# Nanobody variants against a ribonuclease P protein

The target is the ribonuclease P protein component from the Patescibacteria group.

Target sequence: MLPKMHRLKSSRDFNKVFKGGKTADNLFLKIKFLKNRQNVTRFGFIIGIKFSKRAAIRNLIKRRLRAAASSLFKETKPGFDIVIWPKEAVKKETDYQALLIHLKGLLNKNDLLFI

Starting nanobody (numbered sequentially, not by an antibody scheme): QVQLVESGGGLVQPGGSLRLSCAASGFSISSSSILALGWFRQAPGQGLEAVAAIQTLGGYTYYADSVKGRFTISRDNSKNTLYLQMNSLRAEDTAVYYCAAMDSDSTSYRRGFAYWGQGTLVTVSS

Computed backbone of the complex, before any changes:
Amino acid sequence: MLPKMHRLKSSRDFNKVFKGGKTADNLFLKIKFLKNRQNVTRFGFIIGIKFSKRAAIRNLIKRRLRAAASSLFKETKPGFDIVIWPKEAVKKETDYQALLIHLKGLLNKNDLLFI
Amino acid sequence: QVQLVESGGGLVQPGGSLRLSCAASGFSISSSSILALGWFRQAPGQGLEAVAAIQTLGGYTYYADSVKGRFTISRDNSKNTLYLQMNSLRAEDTAVYYCAAMDSDSTSYRRGFAYWGQGTLVTVSS
Repeated sequence: MLPKMHRLKSSRDFNKVFKGGKTADNLFLKIKFLKNRQNVTRFGFIIGIKFSKRAAIRNLIKRRLRAAASSLFKETKPGFDIVIWPKEAVKKETDYQALLIHLKGLLNKNDLLFI
Repeated sequence: QVQLVESGGGLVQPGGSLRLSCAASGFSISSSSILALGWFRQAPGQGLEAVAAIQTLGGYTYYADSVKGRFTISRDNSKNTLYLQMNSLRAEDTAVYYCAAMDSDSTSYRRGFAYWGQGTLVTVSS
């Protein structure tokens, strides 16, 4: 479970990332990330109706992405707010391990891992 | 003047133990500006490997798979010192061990660590 201190919560903080954050993506995931002043990295997730009209699928993918972030936060550079979107290549069959690999690769490519 | 100084290295037999110390000066390891503290190692002819790290806010620890269960990272804020307790040492643990610190301004550096000690040699040999 992703600890509370590593969860991006407020709409204000999401909006800061949307306005000022750097964007990166691969085939499966998009991230937007911004240096914060909280000195811990926080993860936010955006999985909307444009991704899937079915709430069960949205909740499933959100749970898997949160689990992937929970596996990675100890390796991620502290001090960033990171917002994550699944892209249309992500399906209900896309398991946790696939999301973990793609998220880790995207973080690594963008110099967001410190290990 | 920011400085990190490692000590406690030496020659030890397989199965033995060592405790490495990293004394910090010129900054407090408990300062809110210090985001992470870590130990890295480099064996002859090898690249630099992350061994263990602690995120200072929250106290979360990372260990390389090769050392999990044998090594323990810790700190004593009153002594301004980071430690690595190394138990059940193996020949493969032979390396120069470096301590490092990440501050809030250094997150853009490679791996984010701006401050490094000089290293202390650990040799595990019969």

All structures and binding outcomes here are computed predictions, not assay measurements.

## 1. Tyrosine in place of Ala53

This CDR2 swap is predicted to destabilize the complex relative to the starting nanobody, our initial template. Ala53 rests against the target's Phe114, and with tyrosine the binder cannot be placed reliably. There is probably too little room for a ring, so alanine stays.

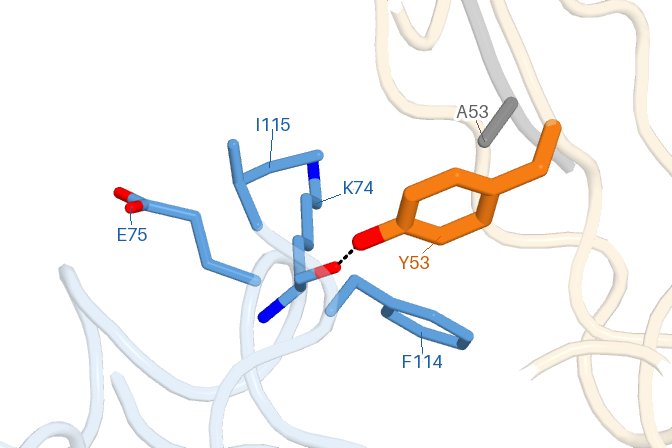
Tyrosine (orange) in place of Ala53 (gray), with target residues Lys74, Glu75, Phe114 and Ile115 in blue. Throughout, dashed lines are the polar contacts of just the one model drawn; the text follows the consensus of the predictions, so the two can differ.

## 2. Leucine in place of Arg111

For leucine at this CDR3 position, predicted binding is down. Arg111 lies against the target's Phe114, while the variant has no dependable binding mode. Leucine is a reasonable partner for a ring, so arginine's reach or polar tip may be what is missed.

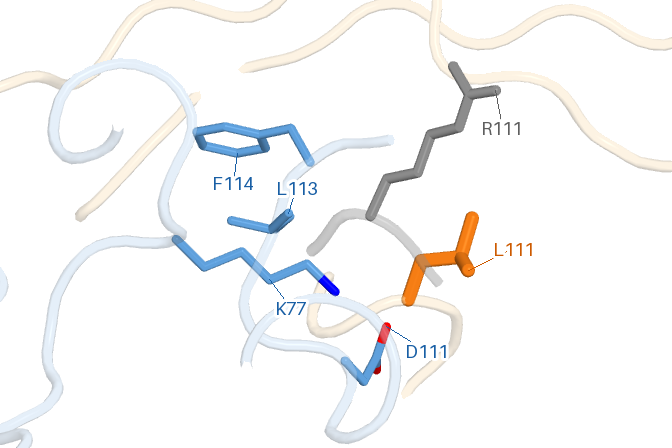
Leucine in place of Arg111, with target residues Lys77, Asp111, Leu113 and Phe114.

## 3. Alanine in place of Thr107

With this CDR3 swap, modelled affinity increases over the template. Alanine gives up threonine's contact with target Lys35 but keeps the hydrogen bond from its own backbone to target Lys77.

Elsewhere, binder Ala36 meets target Phe114, binder Tyr60 gains a hydrogen bond to target His6, and binder Gln55 shifts one from the backbone of target Phe73 to that of Thr76. The smaller residue may let the nanobody settle differently. This design becomes the template.

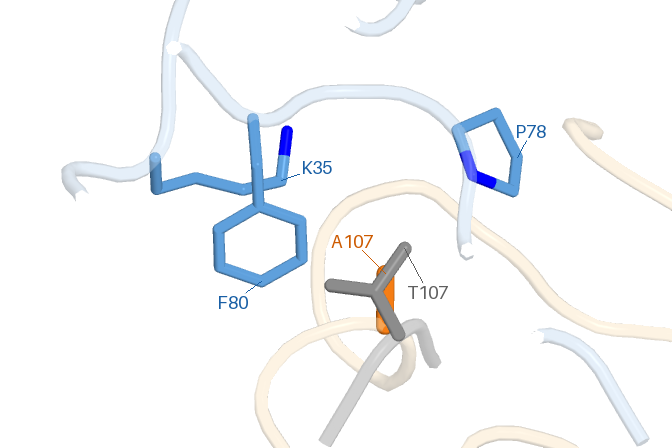
Alanine in place of Thr107, with target residues Lys35, Pro78 and Phe80.

## 4. Aspartate in place of Ile54

The predicted grip of this CDR2 variant loosens sharply. Ile54 only grazes the target's Phe114, yet aspartate leaves no convincing complex. So slight a contact hardly explains the loss; perhaps isoleucine supports the loop in a way a charged residue cannot.

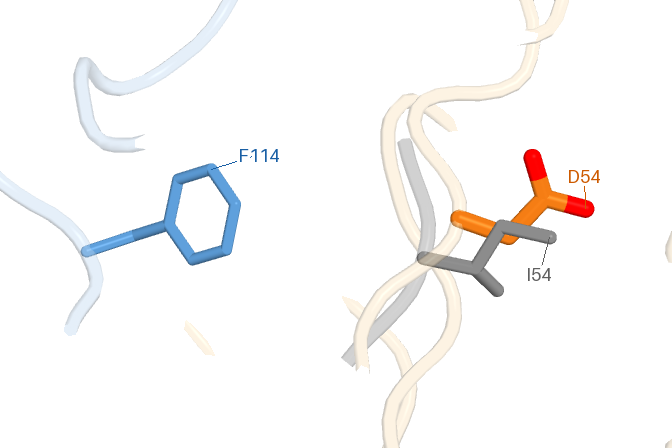
Aspartate in place of Ile54, with the target's Phe114.

## 5. Valine in place of Tyr62

This CDR2 swap leaves the computed stability of the complex about unchanged. Like tyrosine, valine touches the target's Phe114 and Ile115, and it adds Glu75, while binder Tyr60 loses its hydrogen bond to target His6. A smaller hydrophobic group seems adequate, but without a gain the template keeps tyrosine.

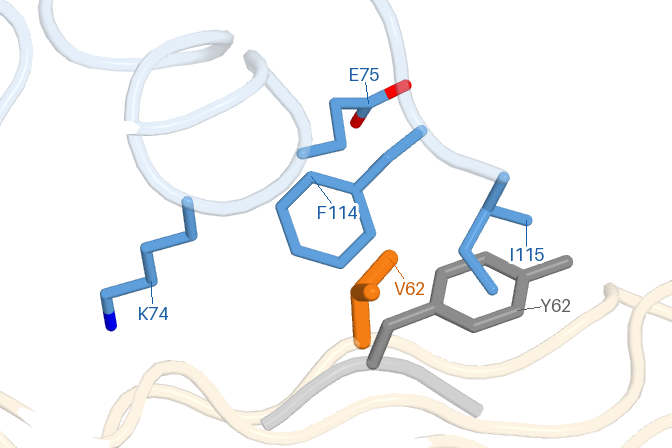
Valine in place of Tyr62, with target residues Lys74, Glu75, Phe114 and Ile115.

## 6. Asparagine in place of Ser104

The call for this CDR3 swap is that predicted binding is down. Serine skims the target's Lys35 and Asn39, whereas asparagine hydrogen-bonds to Lys35. However, binder Tyr60 loses its bond to target His6, and binder Gln55 switches back from target Thr76 to Phe73. Those shifts may cost more than the new bond earns.

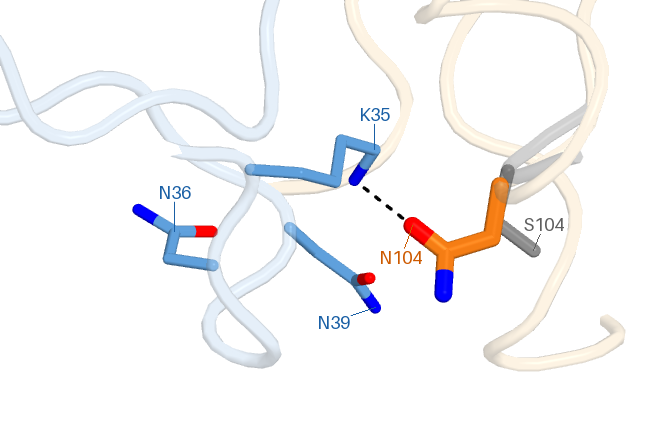
Asparagine in place of Ser104, with target residues Lys35, Asn36 and Asn39.

## 7. Phenylalanine in place of Tyr62

Expected affinity decreases relative to the template with this swap. Phenylalanine keeps target Ile115 but loses Phe114, and binder Tyr60 no longer rests on target His6. Valine manages without a hydroxyl, so that group cannot be essential. The likelier problem is losing Phe114, which both tyrosine and valine reach.

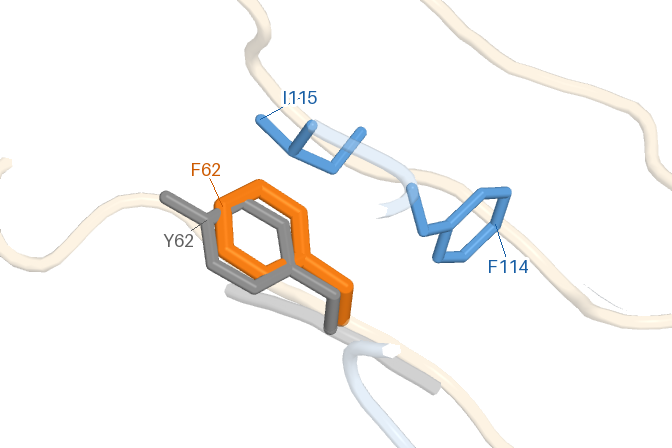
Phenylalanine in place of Tyr62, with target residues Phe114 and Ile115.

## 8. Lysine in place of Tyr60

This CDR2 variant's modelled hold on the target is far looser. Tyr60 sits against the target's His6, Phe73 and Lys74 and hydrogen-bonds to His6; with lysine, no trustworthy arrangement emerges. Losing the broad ring probably hurts, as might a positive charge beside target Lys74.

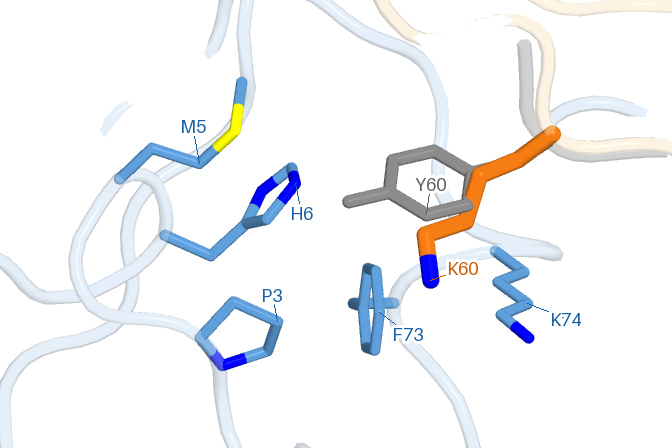
Lysine in place of Tyr60, overlaid on the template's pose, with target residues including His6, Phe73 and Lys74.

## 9. Phenylalanine in place of Leu35

This CDR1 swap is predicted to destabilize the complex severely. Leu35 nestles against the target's Asn39 and Pro78, and the variant's placement is uncertain. Both side chains are hydrophobic, which points to size or shape as the obstacle.

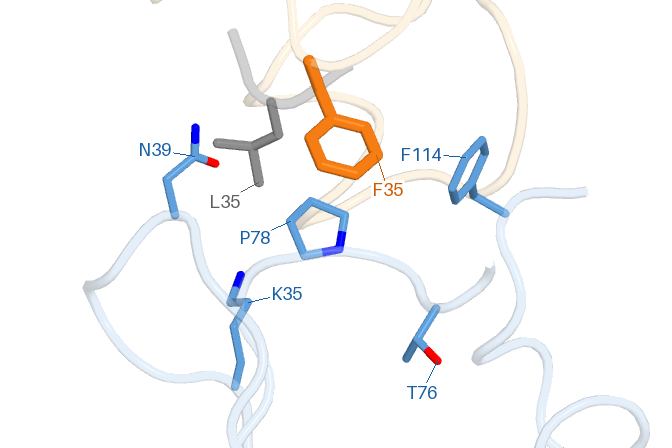
Phenylalanine in place of Leu35, with target residues including Asn39, Pro78 and Phe114.

## 10. Asparagine in place of Ser108

With asparagine at this CDR3 position, computed binding is down. Serine brushes the target's Lys35 and Phe80, but asparagine finds no lasting partner. Binder Arg111 gains a hydrogen bond to the backbone of target Ile115, yet binder Arg110 loses target Lys77 and Asp111, and binder Tyr60 loses its bond to target His6. The damage therefore looks indirect.

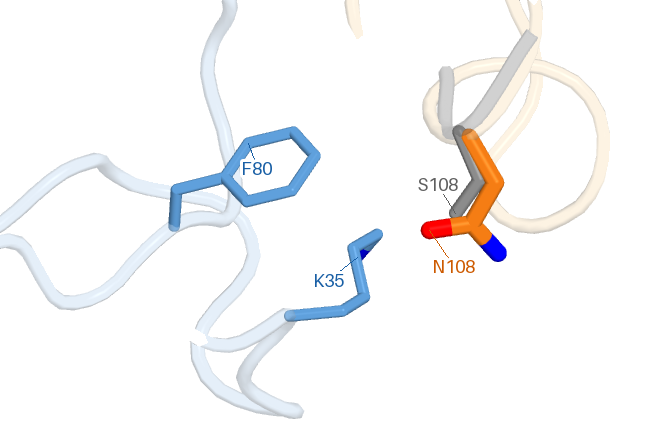
Asparagine in place of Ser108, with target residues Lys35 and Phe80.

## 11. Arginine in place of Gly112

This CDR3 swap raises predicted affinity above the template's. Glycine makes only faint contact with target Lys77. Arginine hydrogen-bonds to the backbone of the target's last residues, Leu113, Phe114 and Ile115, and leans on Ile115. Binder Tyr109 also picks up target Lys22 and Phe33.

Arginine's tip suits backbone oxygens, and these gains apparently outweigh both the like charge of nearby target Lys77 and the contacts lost by binder Ala107 and Arg110. Arg112 joins Ala107 in the template.

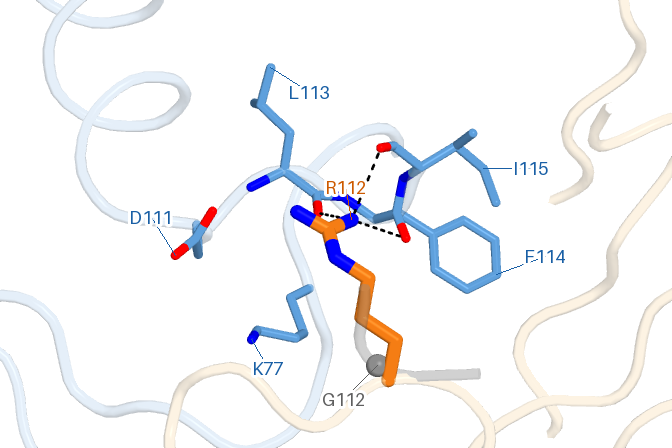
Arginine in place of Gly112, with target residues including Lys77, Leu113, Phe114 and Ile115.

## 12. Glycine in place of Leu57

The predicted grip of this CDR2 variant tightens. Leucine presses against the target's Asn39 and Val40, while glycine only just reaches those residues and Met5. The backbones of binder Ser106 and Ser108 now hydrogen-bond to target Lys35, though binder Arg111 comes near that like charge and binder Ser32, Tyr109 and Arg112 lose hydrogen bonding.

Less bulk or more backbone freedom may allow a better overall fit. Gly57 is carried into the template.

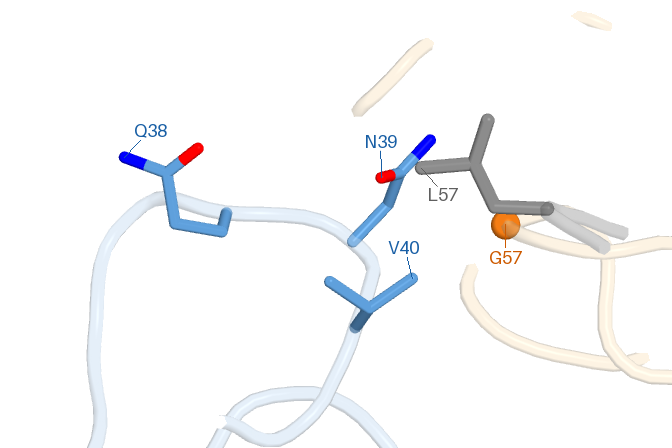
Glycine in place of Leu57, with target residues Gln38, Asn39 and Val40.

## 13. Alanine in place of Met102

This CDR3 swap destabilizes the modelled complex. Methionine spans the target's Pro78 and Phe114, whereas alanine keeps no consistent contact, and the bonds from binder Ser106 and Ser108 to target Lys35 disappear. This nonpolar patch seems to need the longer side chain.

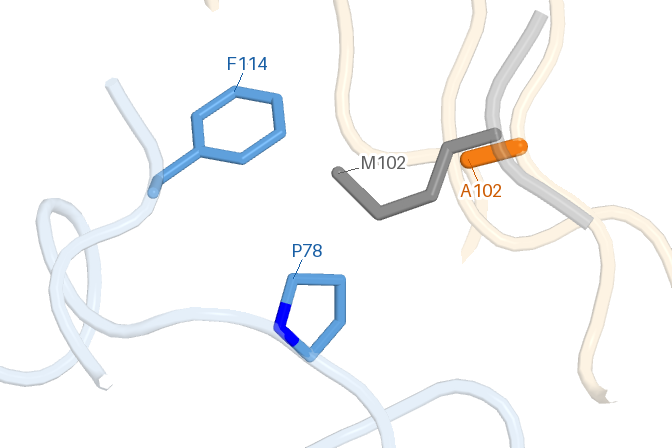
Alanine in place of Met102, with target residues Pro78 and Phe114.

## 14. Methionine in place of Ala36

For this CDR1 swap, predicted binding is far down. Alanine touches target Phe114, and methionine reaches Pro78 as well. But binder Gln55 loses both of those partners, and framework Ala50 loses target Ile115. The added bulk probably crowds an already filled space.

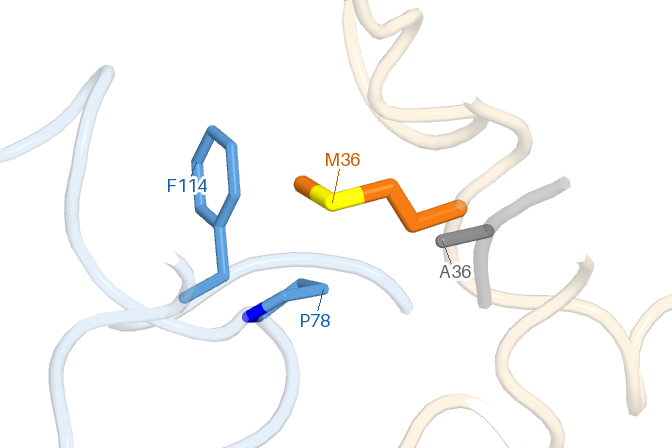
Methionine in place of Ala36, with target residues Pro78 and Phe114.

## 15. Tyrosine in place of Ser108

With tyrosine here, expected affinity roughly matches the template's. Serine's backbone hydrogen bond to target Lys35 gives way to contact with target Lys22. Binder Met102 gains contact with target Lys77, while binder Arg111 loses its backbone bond to that residue. The trade looks even, and serine stays.

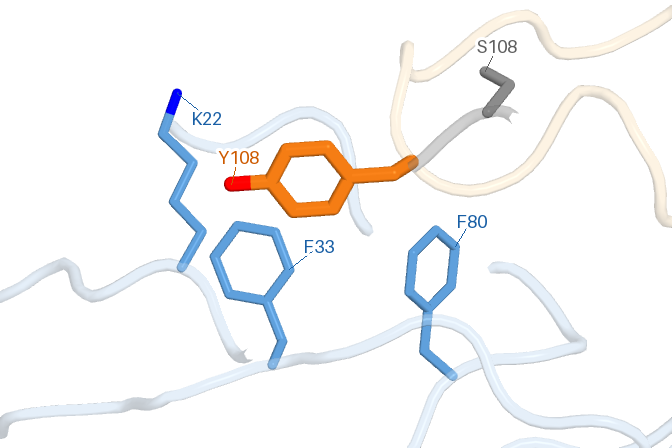
Tyrosine in place of Ser108, with the template overlaid on the new pose beside target residues Lys22, Phe33 and Phe80.

## The best design and what the target favors

The best design has alanine in place of Thr107, arginine in place of Gly112 and glycine in place of Leu57. It is predicted to bind far better than the start, with a confidently modelled interface.

Final sequence: QVQLVESGGGLVQPGGSLRLSCAASGFSISSSSILALGWFRQAPGQGLEAVAAIQTGGGYTYYADSVKGRFTISRDNSKNTLYLQMNSLRAEDTAVYYCAAMDSDSASYRRRFAYWGQGTLVTVSS

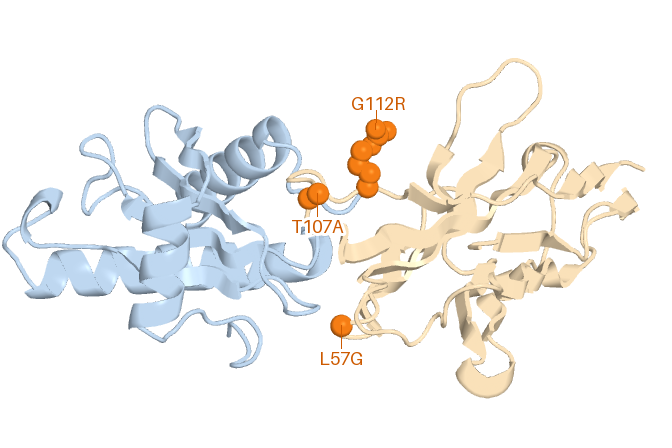
The final complex, with the target pale blue, the binder pale orange and the changed side chains as orange spheres.

The predictions favor a close nonpolar fit around the target's Pro78, Phe114 and Ile115. On the binder, that means leucine at 35, small residues at 36 and 53, methionine's reach at 102, and tyrosine or valine at 62, supported by Ala50 and Phe113.

Polar contacts complete the modelled site. Binder Tyr60 offers a ring and a hydrogen bond to target His6, binder Gln55 and Arg111 bond to the target's backbone, and binder Arg110 forms a salt bridge with target Asp111. The CDR3 backbone engages target Lys35 and Lys77. The predictions also favor small binder residues at 57 and 107, and arginine over glycine at 112, although Arg112 is not among the final model's main contacts.

In the binder, they argue against extra bulk at 35, 36 or 53, aspartate at 54, lysine at 60, phenylalanine at 62, alanine at 102, asparagine at 104 or 108, and leucine at 111.